The target, a self-protective colicin-like immunity protein from Nocardiopsaceae: MSSAPVAPYVELCRQFVRGGMTASCFESLFLVMYKSEMRELESHYSDMAELFWAVDAYCPDPDIRDSSDLDEEQLRSAARGFVEAVQGEV

The starting binder, a 125-residue nanobody: QVQLQESGGGLVQAGGSLRLSCAASGRTSGLNLIGWFRKAPGKEREFVAAIEIGIDEIYYADSVKGRFAFSRDNAKNTVYLQMNSLKPEDTAVYYCVAVELLSRTSKKKDFDVYWGQGTQVTVSS

Backbone model:
């Protein structure tokens, strides 16, 4: 079936992947949407859970980031993986 | 606390224009993002436009880019959304949203989200 319930997240990820927004902006907008919509994403639950965990693990400050945290490029890679998993590239 | 008050919604024919306003009041100095989301019937809430306050960068959803223009009046703590070339699919309740990221520890994020009450935009075909 359609990926319509996650389409706003795919759009956000695509903008972030192509350099159209900062990781901080992506994090903020993702969390605003995700926290208000958790129950309605069952058809893509595992994909959304993986993306959420990456956003949650993102730490912009290398001085406090540990081995379980993500830097910006790792977050972008997770966002790219989400887009590919849900709708495919392009 | 932050209060957000939207205005400017209404009914307009396709191809028309509307300008939304969102006045922010209260403790606004800690906000890191302010912008617009919309909710159409039967659809999920989606991002429309926002400014990242620390760097003054404005972002748009691809569906509105080139048609909507976001602006901010810092002296009035007000943001605006100029909506041109409106289409029936732009019909939605438009919400002003502000985000305050309170802290980022190595394992936890703490932020507050403030929502306005929403203003209805209806675009007839």

The site centred on a helical stretch of the target, from Ser24 to Ser36, which met the nanobody's framework and its CDR loops. CDR3 also reached an acidic area around the target's Glu27, Asp56 and Asp66. Residues are numbered sequentially along each chain, and every swap was in the binder. All structures and outcomes here are model predictions, so experiments might show something different.

## Trial 1: Position 97

Valine 97, which rested against the target's Val32, was changed to leucine. The binder bearing this swap was predicted to perform like the running best, so the starting design stayed. Leu97 met the same residue, and its extra carbon apparently added little.

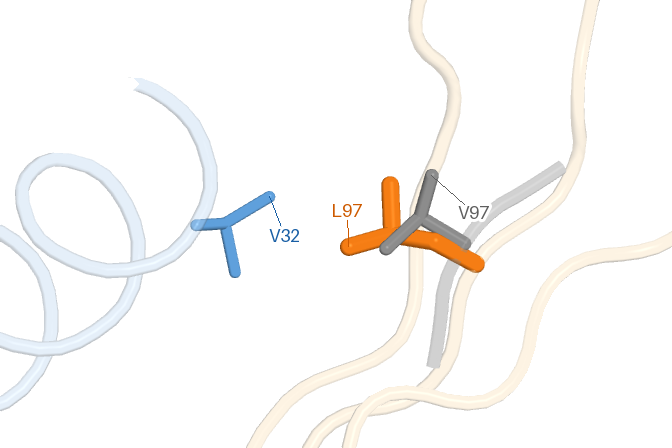
Valine 97 to leucine beside the target's Val32, with the old side chain gray, the new one orange and target residues blue. Each close-up shows one of several predicted models, with close polar atoms joined by dashes; a bond that most other predictions lack is treated as absent in the text.

## Trial 2: Position 111

The swap was phenylalanine 111 to tyrosine, at a ring lying against the target's Leu31 and Lys35. Predicted interaction with the target was essentially unaffected, and the swap was set aside. Tyrosine kept both contacts, suggesting room for a hydroxyl.

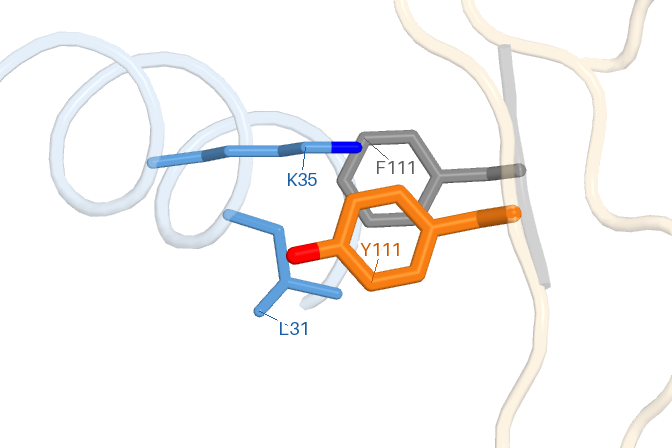
Phenylalanine 111 to tyrosine, with the target's Leu31 and Lys35.

## Trial 3: Position 33

In CDR1, leucine 33 to isoleucine altered a side chain touching the target's Leu29. Computed binding was about unchanged, and leucine stayed. Ile33 leaned on the target's Cys25 instead, perhaps an even trade of nonpolar contacts.

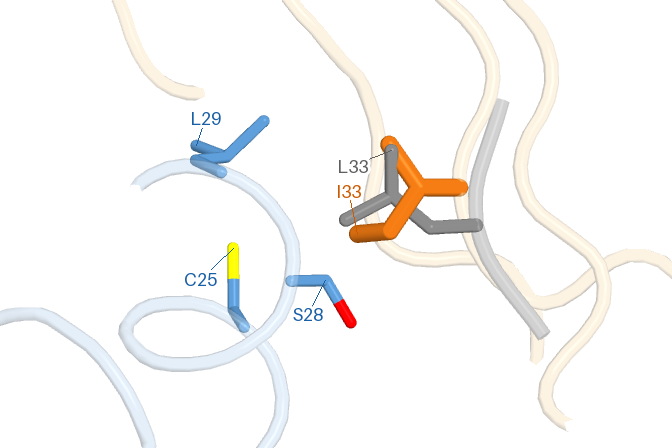
Leucine 33 to isoleucine, with the target's Cys25, Ser28 and Leu29.

## Trial 4: Position 110

Aspartate 110, with no lasting target contact, was changed to isoleucine. This form was predicted to grip the target more tightly and became the running best.

Ile110 made no lasting contact either, but the binder's Leu101 now touched the target's Glu27, and Phe111 reached Val32. Removing a negative charge near an acidic surface may have helped, or CDR3 may have settled differently.

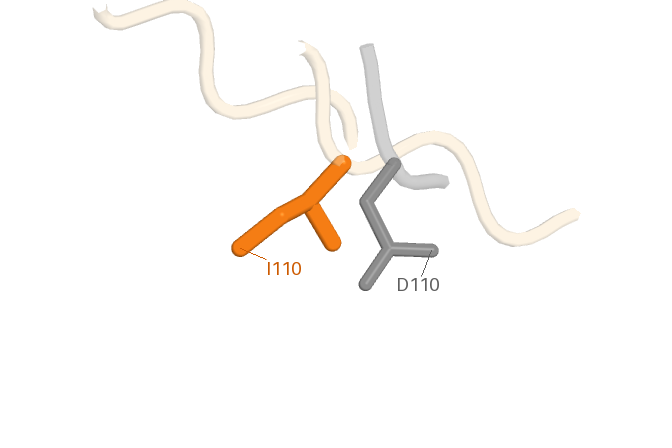
Aspartate 110 to isoleucine, with no target residue close enough to draw.

## Trial 5: Position 113

Valine 113 to threonine put a hydroxyl in place of a methyl on a side chain touching the target's Val32. The resulting binder was predicted to match the running best and was not kept. Thr113 only grazed Val32, so that packing seemed dispensable.

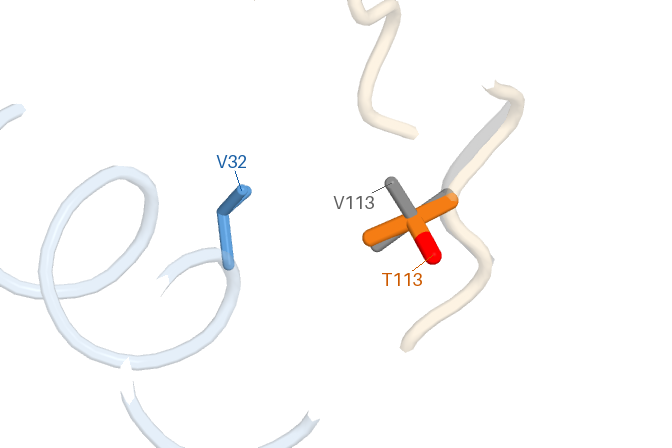
Valine 113 to threonine, with the target's Val32.

## Trial 6: Positions 59, 99 and 107

The swaps were tyrosine 59 to phenylalanine, valine 99 to phenylalanine and lysine 107 to arginine. On the target, Tyr59 had covered Gly20, Met21 and Cys25, Val99 had brushed Ser28 and Val32, and Lys107 had formed a salt bridge with Asp66. The predicted interaction was favoured, and all three were carried forward.

Phe59 lay on the target's Met21, Thr22 and Cys25, and Phe99 packed against Ser28, Leu31 and Val32. Arg107 moved to Trp53 and Ala57 and hydrogen-bonded to the Ser68 backbone. Fuller coverage of the helix by Phe99 was a plausible reason, though no swap was tested alone.

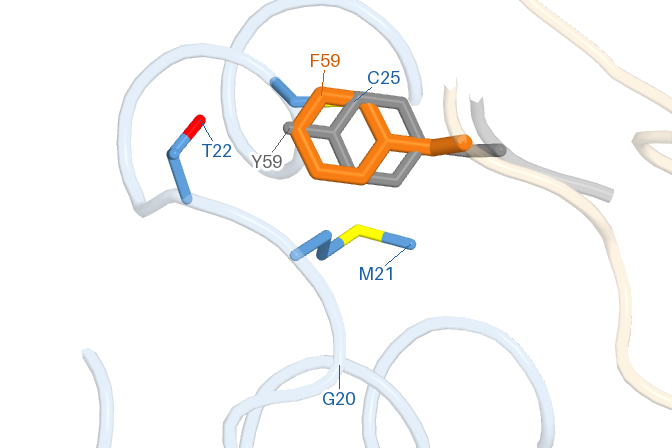
Tyrosine 59 to phenylalanine, with the target's Gly20, Met21, Thr22 and Cys25.

## Trial 7: Positions 33 and 107

Leucine 33 to histidine was paired with arginine 107 to valine. Leu33 had touched the target's Ser28 and Leu29, while Arg107 had reached Trp53, Ala57 and Ser68. Modelled binding was reduced, and the pair was dropped.

His33 hydrogen-bonded to Ser28 but left Leu29, and Val107 held no steady contact. Losing either the nonpolar packing or the long, charged side chain could have been responsible.

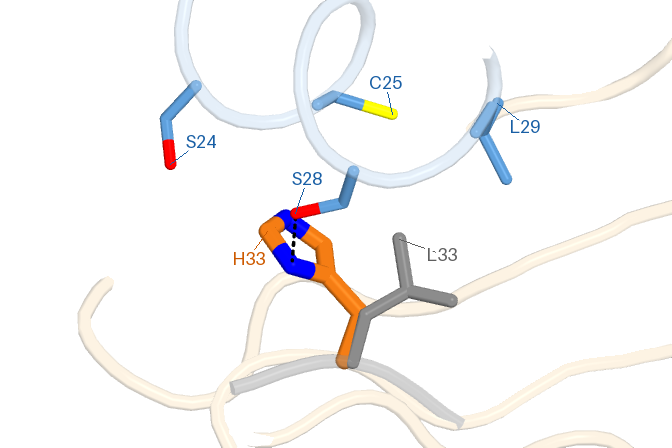
Leucine 33 to histidine, with the target's Ser24, Cys25, Ser28 and Leu29.

## Trial 8: Positions 111 and 113

Phenylalanine 111 to tyrosine and valine 113 to threonine returned together. Phe111 had lain against the target's Leu31 and Lys35, and Val113 against Val32 and Lys35. This form was predicted to hold the target more tightly and became the running best.

Tyr111 kept the ring's contacts, and Thr113 retained Val32. Elsewhere, the binder's Leu33 reached the target's Cys25, Phe47 reached Leu12, and Arg104 bonded to the Tyr58 backbone. Each swap had been neutral in an earlier design, so the gain may have depended on their pairing or on the intervening changes.

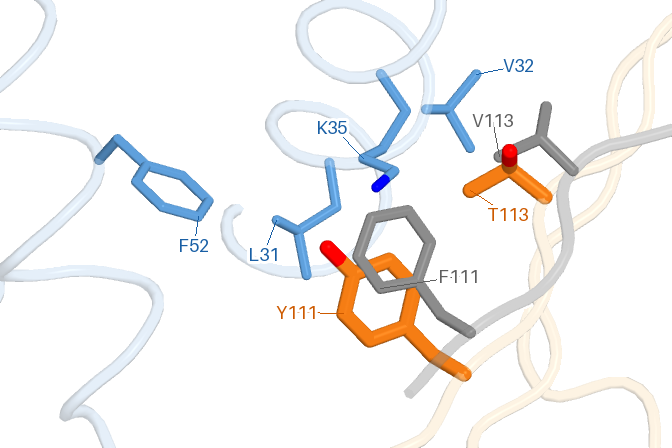
Valine 113 to threonine and phenylalanine 111 to tyrosine, with the target's Leu31, Val32, Lys35 and Phe52.

## Trial 9: Positions 105, 107 and 109

This trial combined threonine 105 to leucine, arginine 107 to histidine and lysine 109 to arginine. Thr105 had grazed the target's Ile64, and Arg107 was by now salt-bridged to Asp66. Lys109 had paired with Glu27 and bonded to the backbone of Val55 and Tyr58. The binder bearing these swaps was predicted to underperform the running best and was discarded.

Leu105 still only grazed Ile64, and Arg109 kept lysine's polar links. His107 hydrogen-bonded to Asp66 and Ser68, but the salt bridge was gone, one possible cost of a mostly neutral side chain.

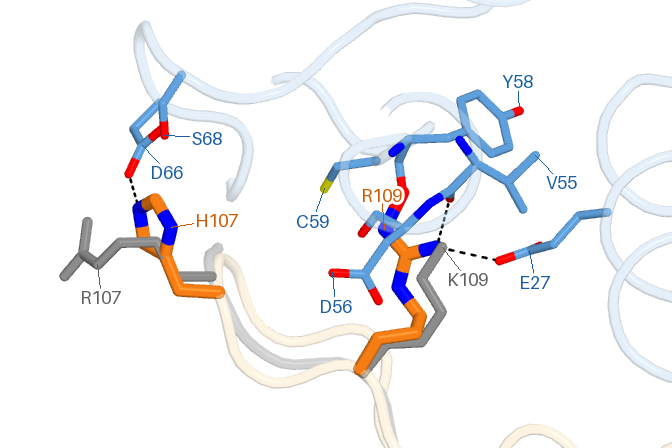
Lysine 109 to arginine and arginine 107 to histidine, with target residues including Glu27, Asp56, Asp66 and Ser68.

## Trial 10: Positions 106 and 109

Serine 106 to leucine came with lysine 109 to tyrosine. Ser106 had touched the target's Ile64 and hydrogen-bonded to Asp66 and Asp69, while Lys109 had bridged to Glu27. The predicted interaction was strongly disfavoured, and neither swap was kept.

Leu106 retained only Ile64. Tyr109 made several contacts, including a hydrogen bond to Glu27, but no salt bridge. Added bulk apparently could not replace hydroxyl and charge on this acidic surface.

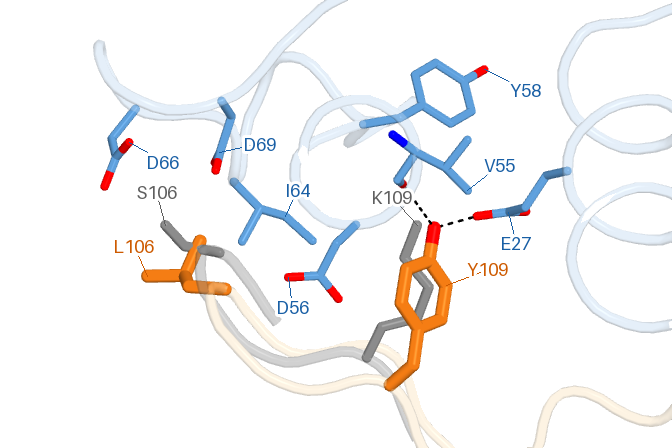
Lysine 109 to tyrosine and serine 106 to leucine, with target residues including Glu27, Ile64, Asp66 and Asp69.

## Trial 11: Positions 55, 97 and 111

The swaps were isoleucine 55 to lysine, valine 97 to leucine and tyrosine 111 to alanine. Ile55 had skimmed the target's Thr22, Val97 had met Val32, and Tyr111 had covered Leu31 and Lys35. Computed binding fell sharply, and the running best stood.

Lys55 hydrogen-bonded to the target's Ser24 and Leu97 kept Val32, but Ala111 hardly reached Lys35 and lost Leu31. The missing ring was a likely cause, though it was not isolated.

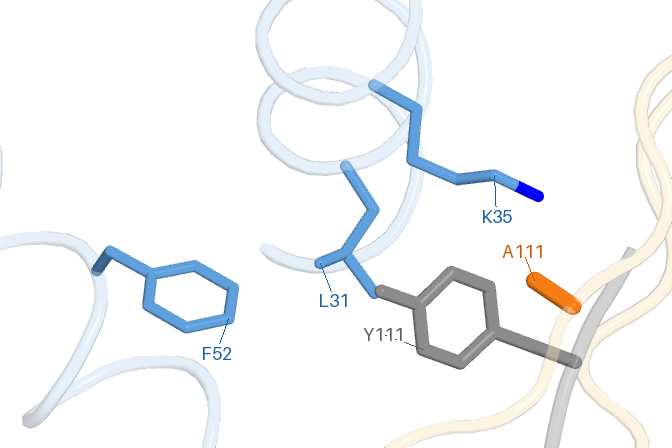
Tyrosine 111 to alanine, with the target's Leu31, Lys35 and Phe52.

## Trial 12: Positions 59, 99 and 111

Phenylalanine 59 to tyrosine and tyrosine 111 to phenylalanine were joined by phenylalanine 99 to leucine. Phe59 had covered the target's Gly20, Met21 and Cys25, Phe99 had met Ser28, Leu31 and Val32, and Tyr111 had touched Leu31 and Lys35. This form was predicted to grip far less tightly and was dropped.

Tyr59 lost Gly20, while Leu99 and Phe111 kept the same partners. The contacts gained elsewhere in trial 8 disappeared, but the local changes did little to explain so large a drop.

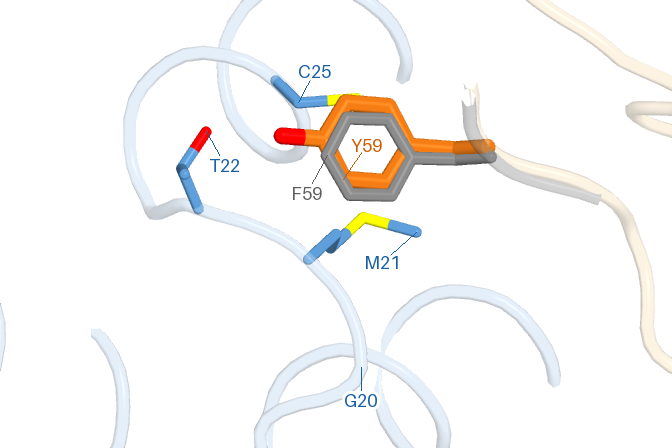
Phenylalanine 59 to tyrosine, with the target's Gly20, Met21, Thr22 and Cys25.

## Trial 13: Position 106

Serine 106 to aspartate replaced the hydroxyl bonded to the target's Asp66 and Asp69. The binder bearing it was predicted to fall short of the running best, so serine stayed.

Asp106 had no steady target contact, even with Ile64. Like leucine, it could not donate serine's side-chain hydrogen bond, and the target's aspartates probably repelled it as well.

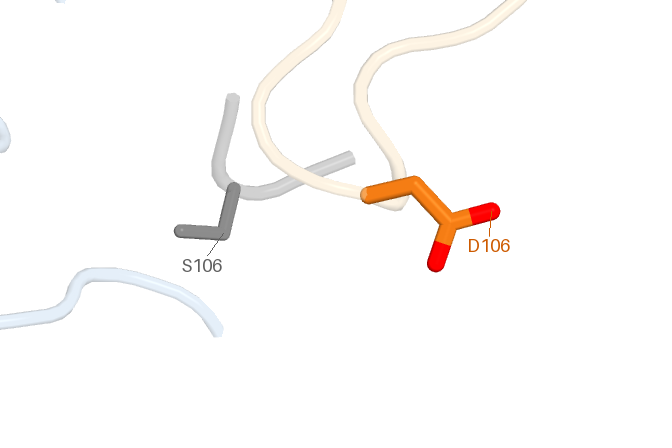
Serine 106 to aspartate, with the old binder laid onto the new pose and no target residue close enough to draw.

## Trial 14: Positions 33 and 52

Leucine 33 to tryptophan was combined with glutamate 52 to serine. Leu33 had nestled against the target's Cys25, Ser28 and Leu29, and Glu52 had hydrogen-bonded to Thr22. The modelled interaction was heavily disfavoured, and both were rejected.

Trp33 lost Cys25, and Ser52 only brushed that residue, with no bond to Thr22. The ring may have been too bulky, the serine too short, or both.

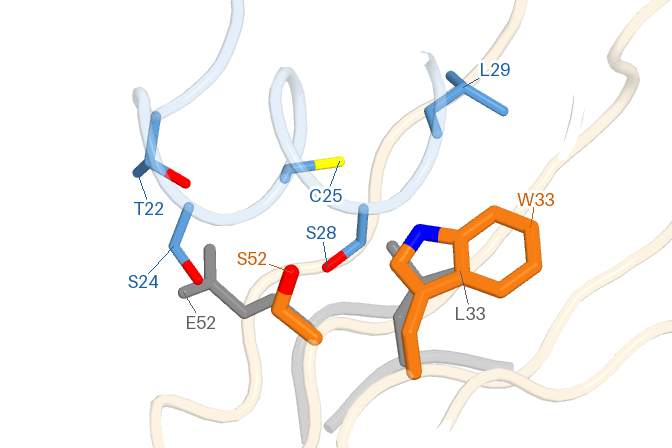
Leucine 33 to tryptophan and glutamate 52 to serine, with the target's Thr22, Ser24, Cys25, Ser28 and Leu29.

## Trial 15: Positions 106 and 111

Serine 106 to glutamine and tyrosine 111 to proline altered the residues facing the target's Asp66 and Asp69, and its Leu31 and Lys35, respectively. Predicted binding was much reduced, and the pair was discarded.

Neither new residue held a target contact. Glutamine can donate hydrogen bonds but was perhaps too long for serine's spot, and proline may have distorted the loop besides removing the aromatic ring.

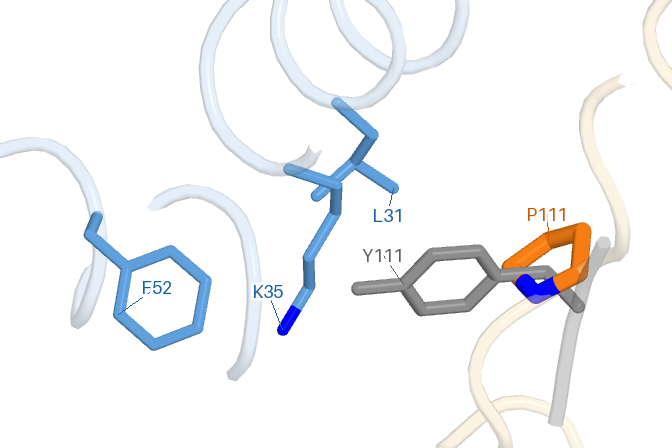
Tyrosine 111 to proline, with the target's Leu31, Lys35 and Phe52.

## Trial 16: Positions 33 and 109

The swaps were leucine 33 to tyrosine, facing the target's Cys25, Ser28 and Leu29, and lysine 109 to leucine, at the salt bridge to Glu27. This form was expected to grip much more weakly and was not kept.

Tyr33 touched only Ser28. Leu109 still lay against Glu27 but had lost the salt bridge and the bonds to the target's backbone. Poor fit and lost charge could both have contributed.

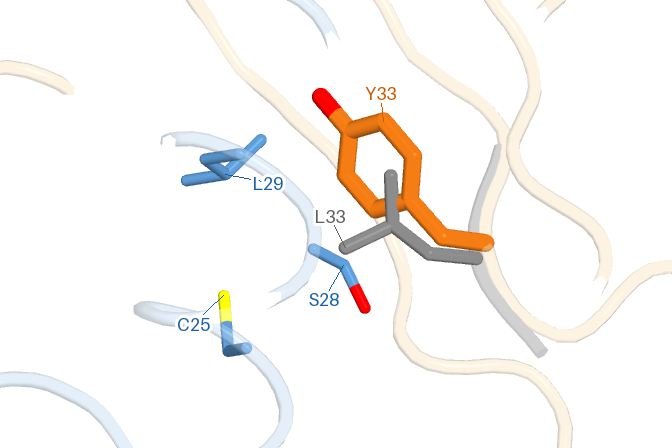
Leucine 33 to tyrosine, with the target's Cys25, Ser28 and Leu29.

## Trial 17: Positions 55, 105 and 111

This trial made isoleucine 55 to valine, threonine 105 to alanine and tyrosine 111 to leucine. The first two had only grazed the target's Thr22 and Ile64, while Tyr111 had covered Leu31 and Lys35. The resulting binder was predicted to trail the running best by a wide margin and was dropped.

Val55 and Ala105 made no steady contact, and Leu111 kept only Lys35. As with alanine and proline, losing the ring meant losing Leu31, a plausible contributor.

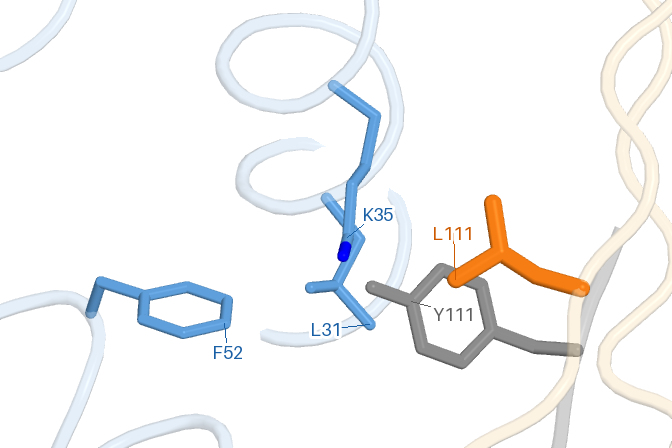
Tyrosine 111 to leucine, with the target's Leu31, Lys35 and Phe52.

## What this target wants

The best design came from trial 8 and carried Phe59, Phe99, Arg107, Ile110, Tyr111 and Thr113. It was predicted to bind far better than the start, with a confidently modelled interface.

Its sequence: QVQLQESGGGLVQAGGSLRLSCAASGRTSGLNLIGWFRKAPGKEREFVAAIEIGIDEIFYADSVKGRFAFSRDNAKNTVYLQMNSLKPEDTAVYYCVAFELLSRTSRKKIYDTYWGQGTQVTVSS

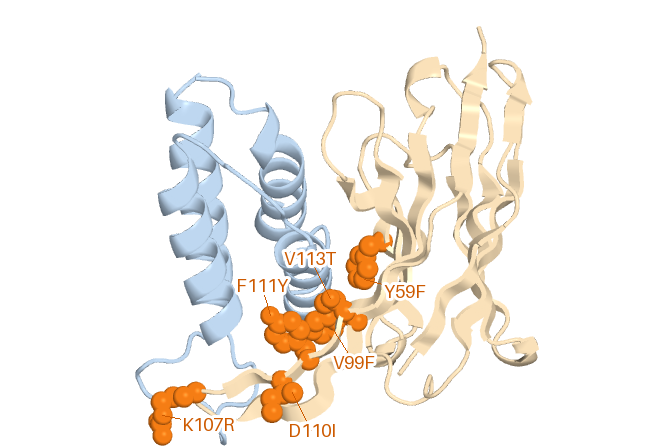
The final complex, with the target pale blue, the binder pale orange and side chains that differ from the start as orange spheres.

The predictions favoured nonpolar coverage of the target's helix from Cys25 to Met33. The binder's Phe37, Phe47, Val97 and Trp115 supplied it, along with phenylalanines at 59 and 99, an aromatic ring at 111 and a medium aliphatic side chain at 33. Glu52 added a hydrogen bond to the target's Thr22.

Against the target's acidic area, they favoured positive charges and a small hydroxyl: the binder's Arg104 and Lys109 at Glu27, Arg107 at Asp66, and Ser106 at Asp66 and Asp69.

The clearest thing to avoid was aspartate at binder position 106 or 110, since single swaps tested both. Designs with a ring at 33, no aromatic ring at 111, or no positive charge at 107 or 109 also fared worse in the predictions, although those swaps always came with others.